The target was the bacterial hydrogenase maturation factor HypA.

Target sequence: MHELSVMSSILNIVLDHANKNNADKVIKINLKIGHLSDIIPEWAQNYFDMLSKDTIADGAELSVEHVPVKLRCLSCGHEHTFEKKDWSFTCVKCGSSEIELLEGREFFITSIEIM

Starting minibinder sequence: QPPNPKIRLPKDGGPIPEVLQGGRNLTVFIDGIPYLVYLEDGRIFARNLITGRYYEVVLYSDDEDSDYLVYELRPYRRQ

This is the structural model for those sequences.
């Protein structure tokens, strides 16, 4: 997925909500982004700044909460959180490949600050 | 019986979050549902933008190790 296309979708959601609430300006957008998301957080603000220019969201800050990968083993029930970006899709306890992704693929807006 | 919705707002040293001052509002998404959070007469309110229902936003917990306060949205009947 193209980062510009994703940031454009964020901007459209933000502008729609801001306009519906008669806002004059968007101040800050809080996002939750999982480590398995195909968004590169270091670039997100730059892409957003380019797209939001001359809109009521111009200059708005993106604040990103990162979500580590968390897996549940369907064989032994062990849950494991990979704090670094070094995850493995096998159970760290028993080695089974029968796993369920619990967290790490999030991508959504948690809040929008407007005035 | 589902629990009342909860939100996090930044600690900024006062009883009224800065994000709600100076004519500012906050739209918070809880399970994909937008709530408009605003200040009125020194009290914090929220409106479910889908159902139109109102809530009073009250302090629920203060974790001293967190940069956030947790508030609960309690159903409120507007006059």
């Amino acid at each position: 997925m193209h980062e510009l296309s994703v940031m454009s979708s964020i901007l459209n959601i933000v502008l729609d909500h801001a306009n519906k609430n008669n806002a004059d300006k968007v101040i800050k957008i809080n996002l939750k982004i999982g480590h398995l998301s195909d968004i590169i957080p270091e670039w997100a603000q730059n892409y957003f700044d380019m797209l939001s220019k001359d809109t009521i969201a111009d200059g708005a800050e993106l604040s990103v909460e990162h979500v580590p990968v968390k897996l549940r083993c369907l064989s032994c029930g062990h849950e494991h959180t990979f704090e670094k970006k070094d995850w493995s899709f096998t159970c760290v306890k028993c080695g089974s490949s029968e796993i369920e992704l619990l967290e790490g693929r999030e991508f959504f807006i948690t809040s929008i600050e407007i005035m | 019986q589902p629990p009342n919705p909860k939100i996090r707002l930044p600690k900024d040293g006062g009883p009224i979050p800065e994000v709600l001052q100076g004519g500012r509002n906050l739209t918070v998404f809880i399970d994909g549902i937008p709530y408009l959070v605003y200040l009125e007469d020194g009290r914090i309110f929220a409106r479910n933008l889908i159902t139109g229902r109102y809530y009073e936003v009250v302090l629920y917990s203060d974790d001293e190790d967190s940069d956030y306060l947790v508030y609960e949205l309690r159903p409120y009947r507007r006059q």

Nothing here was measured at the bench: all structures and effects on binding are a model's predictions.

## Step 1: G23->V

We began with the binder replacement G23->V, which was classed as reducing predicted affinity. G23 sat in a loop, just grazing the target's M115, and with valine there the model could not place the binder reliably. Glycine can adopt backbone angles that a branched residue resists, so the loop may have needed that freedom. The starting sequence remained the working design.

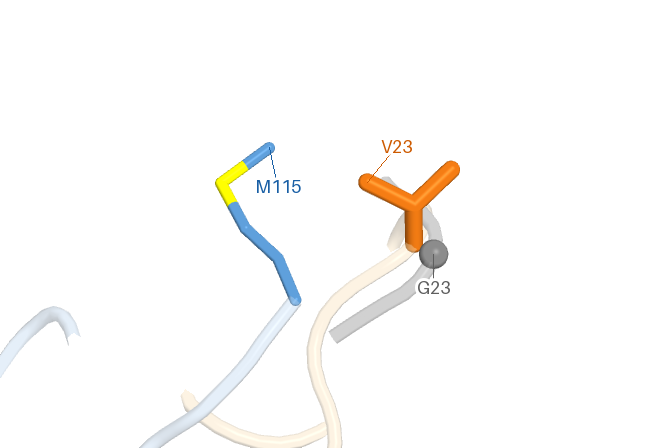
The binder's G23->V near the target's M115, with the old side chain in gray, the new one in orange and target residues in blue. In every panel, a dashed line is a polar contact in that particular model; the text follows the consensus of the predictions, so the two can differ.

## Step 2: R8->K

For R8->K, the call on predicted binding was no real difference. R8, on the binder's first strand, had formed a salt bridge with the target's E65. Lysine kept the positive charge but found no lasting partner on the target, which suggested that this bridge contributed little. We kept arginine.

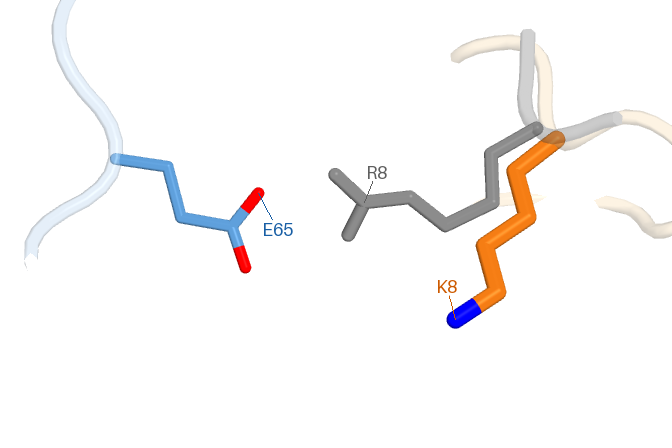
R8->K on the binder, shown with the target's E65.

## Step 3: L49->Q

With L49->Q, the binder's modelled engagement with the target intensified. Leucine in this loop had only brushed N21 on the target's helix, whereas glutamine hydrogen-bonded to it. An amide is a natural partner for asparagine, since each can both donate and accept hydrogen bonds. Elsewhere, the binder's Y68 came to rest against the target's E65 and hydrogen-bonded to it, so the benefit may not have been wholly local. Q49 entered the working design.

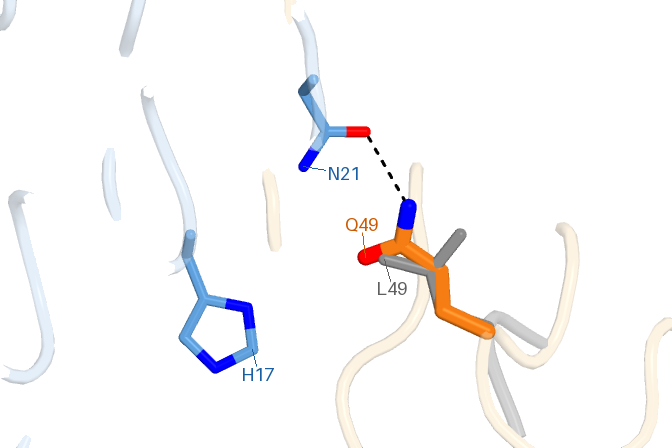
L49->Q beside the target's H17 and N21.

## Step 4: L26->Y

If L26->Y were made, the model predicted, binding would be severely compromised. L26, on the binder's second strand, had lain against the target's E113, and the tyrosine variant gave no dependable bound arrangement. The larger ring may have been hard to accommodate, though there were no new contacts to test that idea against. Leucine stayed.

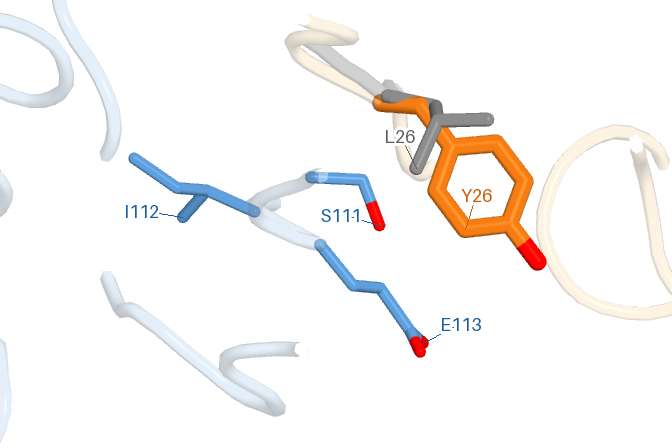
L26->Y with the target's S111, I112 and E113.

## Step 5: L26->G

The call for L26->G was that predicted binding went sharply down. Glycine removed the side chain that had met the target's E113, and the binder's position on the target became uncertain. Glycine also forms strands poorly, so it plausibly loosened the very segment that paired with the target. The working design held on to L26.

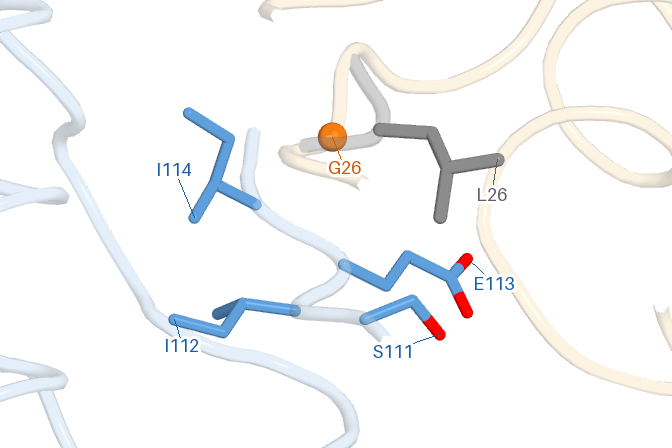
L26->G alongside the target's S111, I112, E113 and I114.

## Step 6: N25->K

The N25->K variant seemed, in the model, to bind far more strongly than the working design. On the binder's second strand, asparagine had made a backbone hydrogen bond with the target's I114 and leaned against that residue. Lysine did the same, so the contacts did not explain the gain. Perhaps lysine suited a strand better, or its long hydrocarbon stem was a better neighbour for isoleucine. K25 was carried forward with Q49.

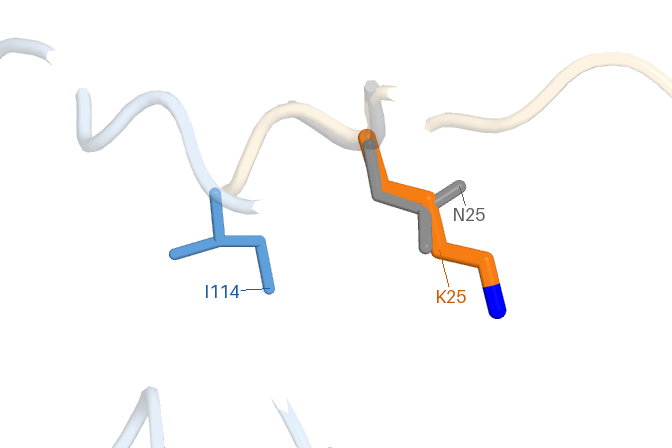
N25->K next to the target's I114.

## Step 7: K25->P

The mutant K25->P was classed as greatly reducing predicted affinity. Lysine had been hydrogen-bonded to the target's I114, backbone to backbone, but with proline no trustworthy complex emerged. Proline lacks a backbone amide hydrogen and its ring restricts the chain, so it probably disrupted the pairing of the strands. We retained K25.

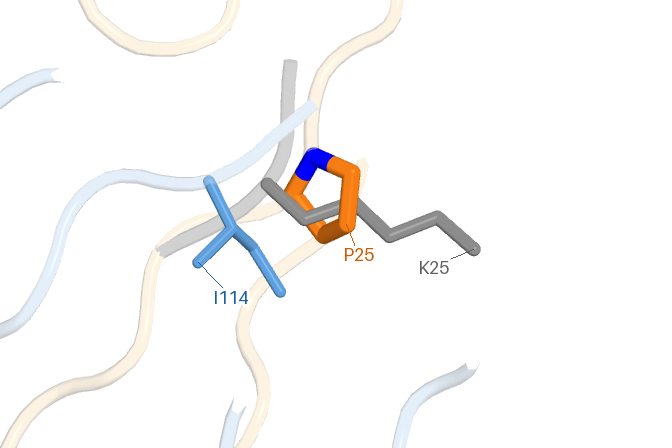
K25->P near the target's I114, with the variant laid onto the earlier design's pose.

## Step 8: K25->S

For K25->S, the prediction was worse binding. Serine preserved the backbone hydrogen bond to the target's I114 but no longer nestled against that residue. The lost contact may have mattered in this design, or serine may have held the strand's shape less well. Lysine remained in place.

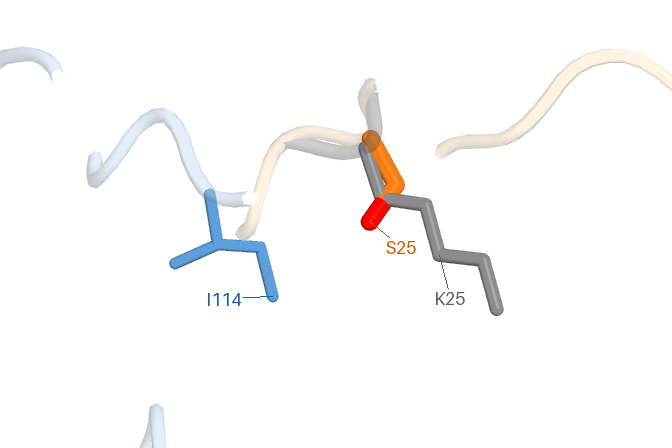
K25->S, shown with the target's I114.

## Step 9: L26->Y alongside K25

When L26->Y was made with K25 present, predicted engagement with the target faded. Leucine by now touched both S111 and E113 on the target, and tyrosine kept only the contact with E113. The penalty was milder than in step 4, possibly because K25 steadied the strand, but a smaller aliphatic side chain still appeared to fit better. L26 was kept.

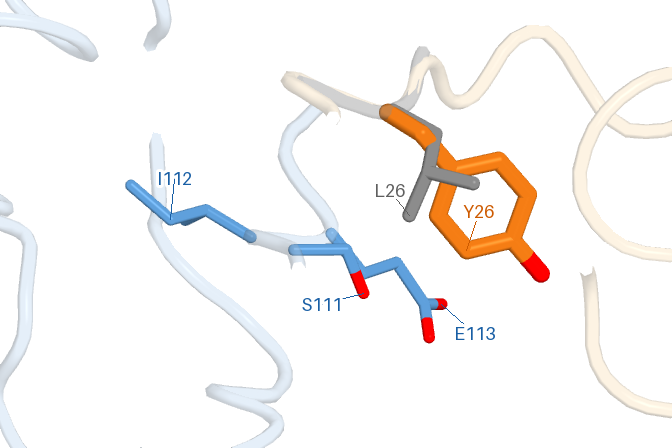
L26->Y beside the target's S111, I112 and E113.

## Step 10: T27->F

If T27->F were made, binding was expected to be essentially untouched. Threonine, on the binder's second strand, had offered a backbone hydrogen bond to the target's I112. Phenylalanine kept that bond and spread its ring across the target's H17, N21, I112 and I114. However, the binder's L36 lost its contact with the target's N21, so the ring may have traded one interaction for others. The replacement was not adopted.

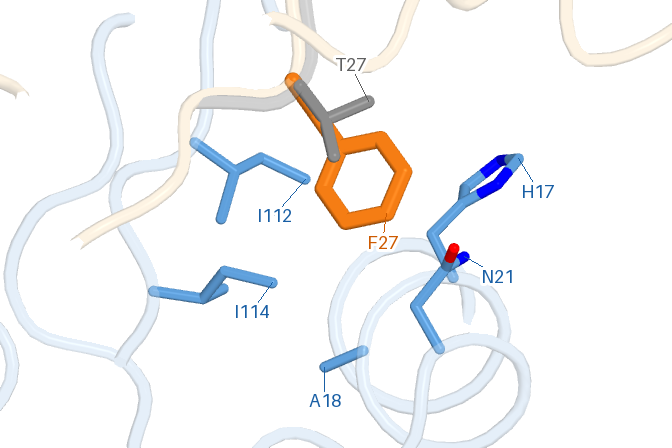
T27->F among the target's H17, A18, N21, I112 and I114.

## Step 11: V28->M

For V28->M, computed binding came out flat. Valine, also on the second strand, only skimmed the target's T110 and S111, and the longer methionine did no more. The binder's neighbouring T27 gained a hydrogen bond to the target's N21 and a contact with its I112, without evident benefit. Valine stayed in the working design.

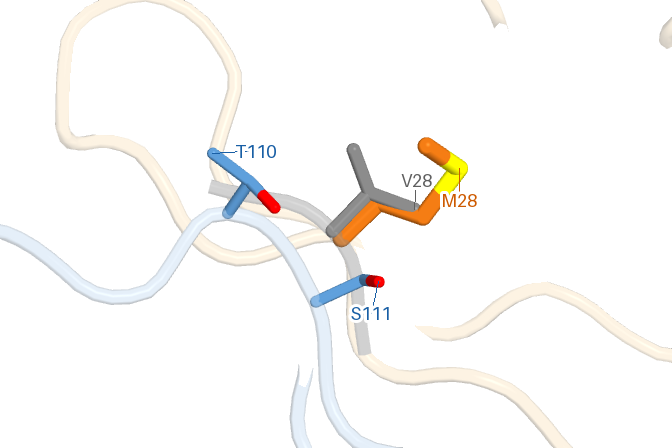
V28->M near the target's T110 and S111.

## Step 12: P34->Q

The P34->Q variant appeared, by prediction, to bind far less strongly than the working design. Proline, on the binder's third strand, had rested against the target's H17. Glutamine maintained that contact and even added a hydrogen bond to H17, so the contacts left the loss unexplained. Proline's rigid ring may have supplied a shape that a flexible side chain could not. We kept P34.

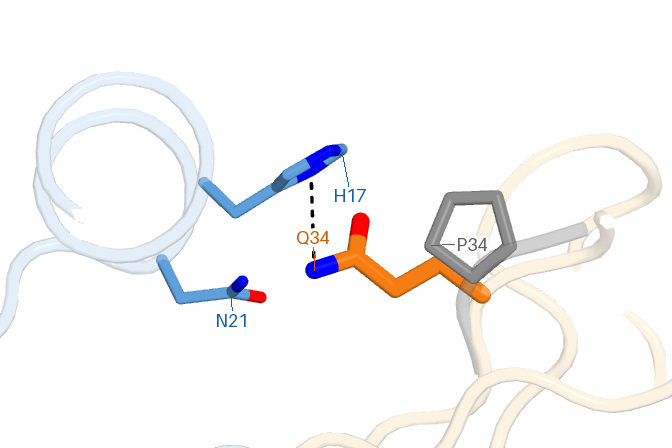
P34->Q with the target's H17 and N21.

## Step 13: P3->A

The mutant P3->A was classed as neutral for predicted affinity. This position lay in a loop near the binder's amino terminus, where neither proline nor alanine made persistent contact with the target. Unlike P34, this proline appeared dispensable, but replacing it offered nothing and the working design was unchanged.

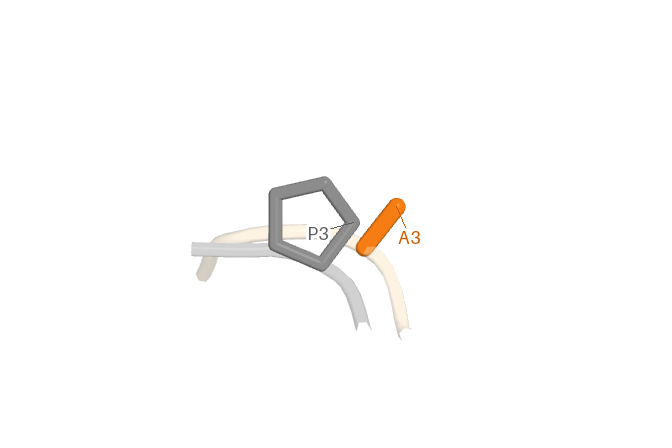
P3->A on the binder, with no target residue close enough to be drawn.

## Step 14: Q49->L

For Q49->L, which restored the starting residue, the call was worse predicted binding. Leucine could not make glutamine's hydrogen bond to the target's N21, and it made only glancing contact with that residue and H17. The salt bridge from the binder's R24 to the target's E113 also disappeared. This agreed with step 3, and Q49 stayed.

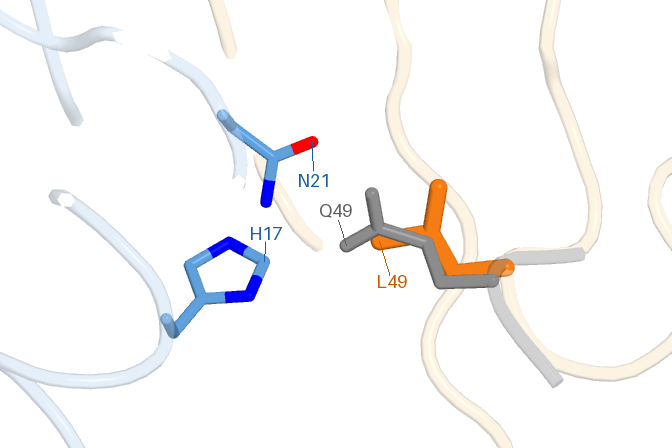
Q49->L beside the target's H17 and N21.

## Step 15: Q49->Y

With Q49->Y, modelled engagement with the target fell away steeply. Tyrosine still hydrogen-bonded to the target's N21, and it pressed against both that residue and H17, but the binder's R24 again lost its salt bridge to the target's E113. A hydrogen bond to N21 was evidently not enough. The bulky ring may have shifted how the binder sat, so glutamine's size probably mattered along with its polarity. Glutamine was retained.

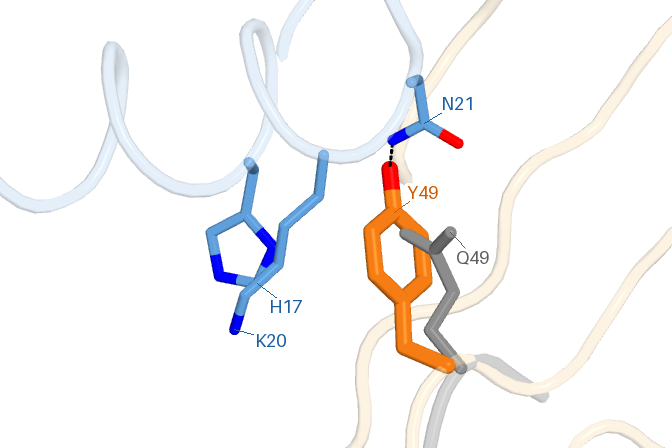
Q49->Y with the target's H17, K20 and N21.

## Step 16: L26->V

If L26->V were made, the model suggested, binding would be much the same. Leucine had contacted the target's S111 and E113, while valine met I112 and E113. Set beside glycine and tyrosine, this pointed to a preference for a moderately sized aliphatic side chain, with some latitude in shape. We continued with leucine.

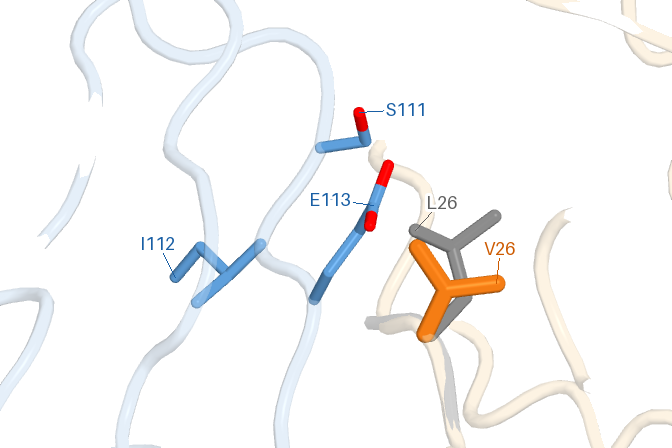
L26->V alongside the target's S111, I112 and E113.

## Step 17: T27->I

The call for T27->I was that predicted binding went up. Isoleucine preserved threonine's backbone hydrogen bond to the target's I112 and added packing against its H17, I112 and I114. Both side chains branch close to the backbone, which suits a strand, but isoleucine offers more nonpolar surface. Unlike phenylalanine, it left the binder's L36 in touch with the target's N21, so it probably filled the space without crowding. The binder's I27 joined the working design.

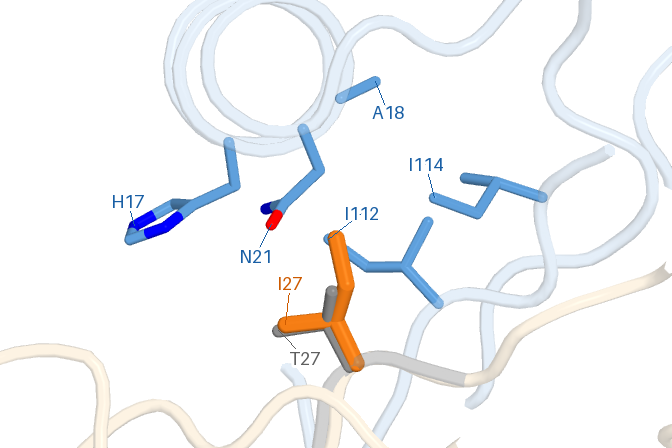
T27->I among the target's H17, A18, N21, I112 and I114.

## Step 18: K25->T

In the model, the K25->T variant seemed to bind about as strongly as the working design. Like serine, threonine kept the backbone hydrogen bond to the target's I114 and gave up the packing against it, so that packing could not be the whole story. Threonine's liking for strands may have compensated, or the binder's new I27 may have covered I114 well enough. K25 remained.

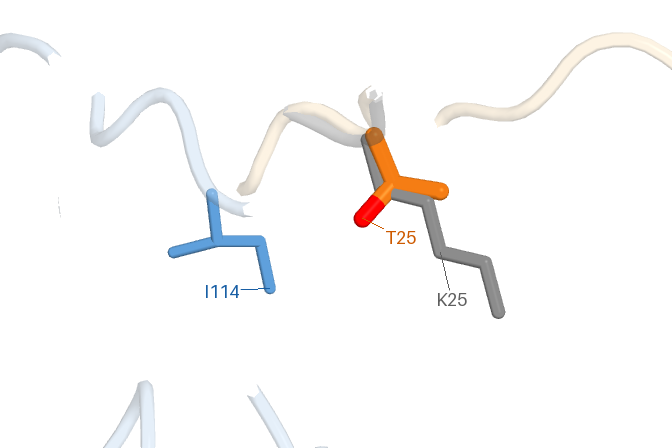
K25->T next to the target's I114.

## Step 19: Y68->R

The mutant Y68->R was predicted to be affinity-neutral. Tyrosine, on the binder's sixth strand, had lain against the target's E65 and hydrogen-bonded to it. Arginine formed a salt bridge with E65 instead, and the two ways of meeting a carboxylate appeared roughly equivalent. We kept tyrosine.

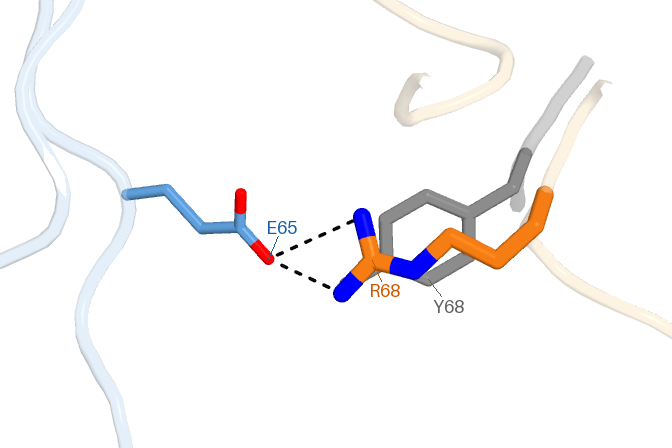
Y68->R, shown with the target's E65.

## The best design and what the target favored

The best design overall carried N25->K, T27->I and L49->Q. It ranked far above the start in predicted binding, and the model placed it on the target with confidence.

Final sequence: QPPNPKIRLPKDGGPIPEVLQGGRKLIVFIDGIPYLVYLEDGRIFARNQITGRYYEVVLYSDDEDSDYLVYELRPYRRQ

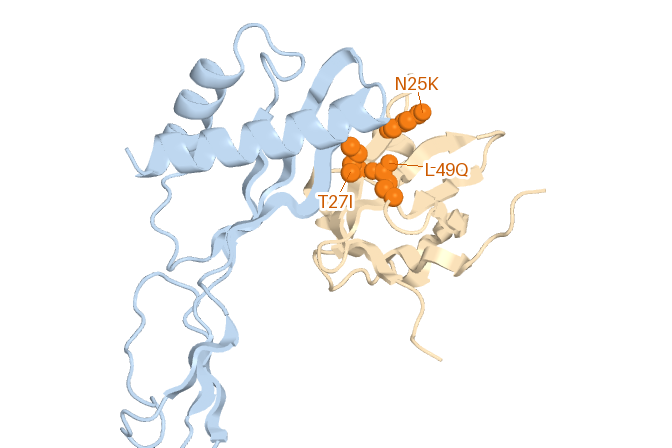
The whole final complex, with the target in pale blue, the binder in pale orange and the side chains that differ from the start as orange spheres.

So what did HypA want from a binder? The predictions favored a strand paired with the target's own, with binder positions 25, 27 and 29 making backbone hydrogen bonds to the target's I114, I112 and T110. Position 25 did best with a residue comfortable in a strand, lysine or threonine, and position 26 with leucine or valine. Position 27 favored isoleucine, which reached both the target's strand and H17 on its helix. The binder's F29 also spanned strand and helix, though it was never varied.

Along that helix, the predictions favored proline at binder position 34, against H17, and glutamine at 49, hydrogen-bonded to N21. The region around the target's E65 was more forgiving, accepting either tyrosine or arginine at binder position 68.

They argued against valine at binder position 23, against proline, serine or asparagine at 25, and against glycine or tyrosine at 26. Glutamine at 34 and leucine or tyrosine at 49 were also disfavored. Extra contacts alone did not ensure stronger predicted binding: the favored side chains appeared to suit the binder's backbone and to meet the target without displacing contacts already there.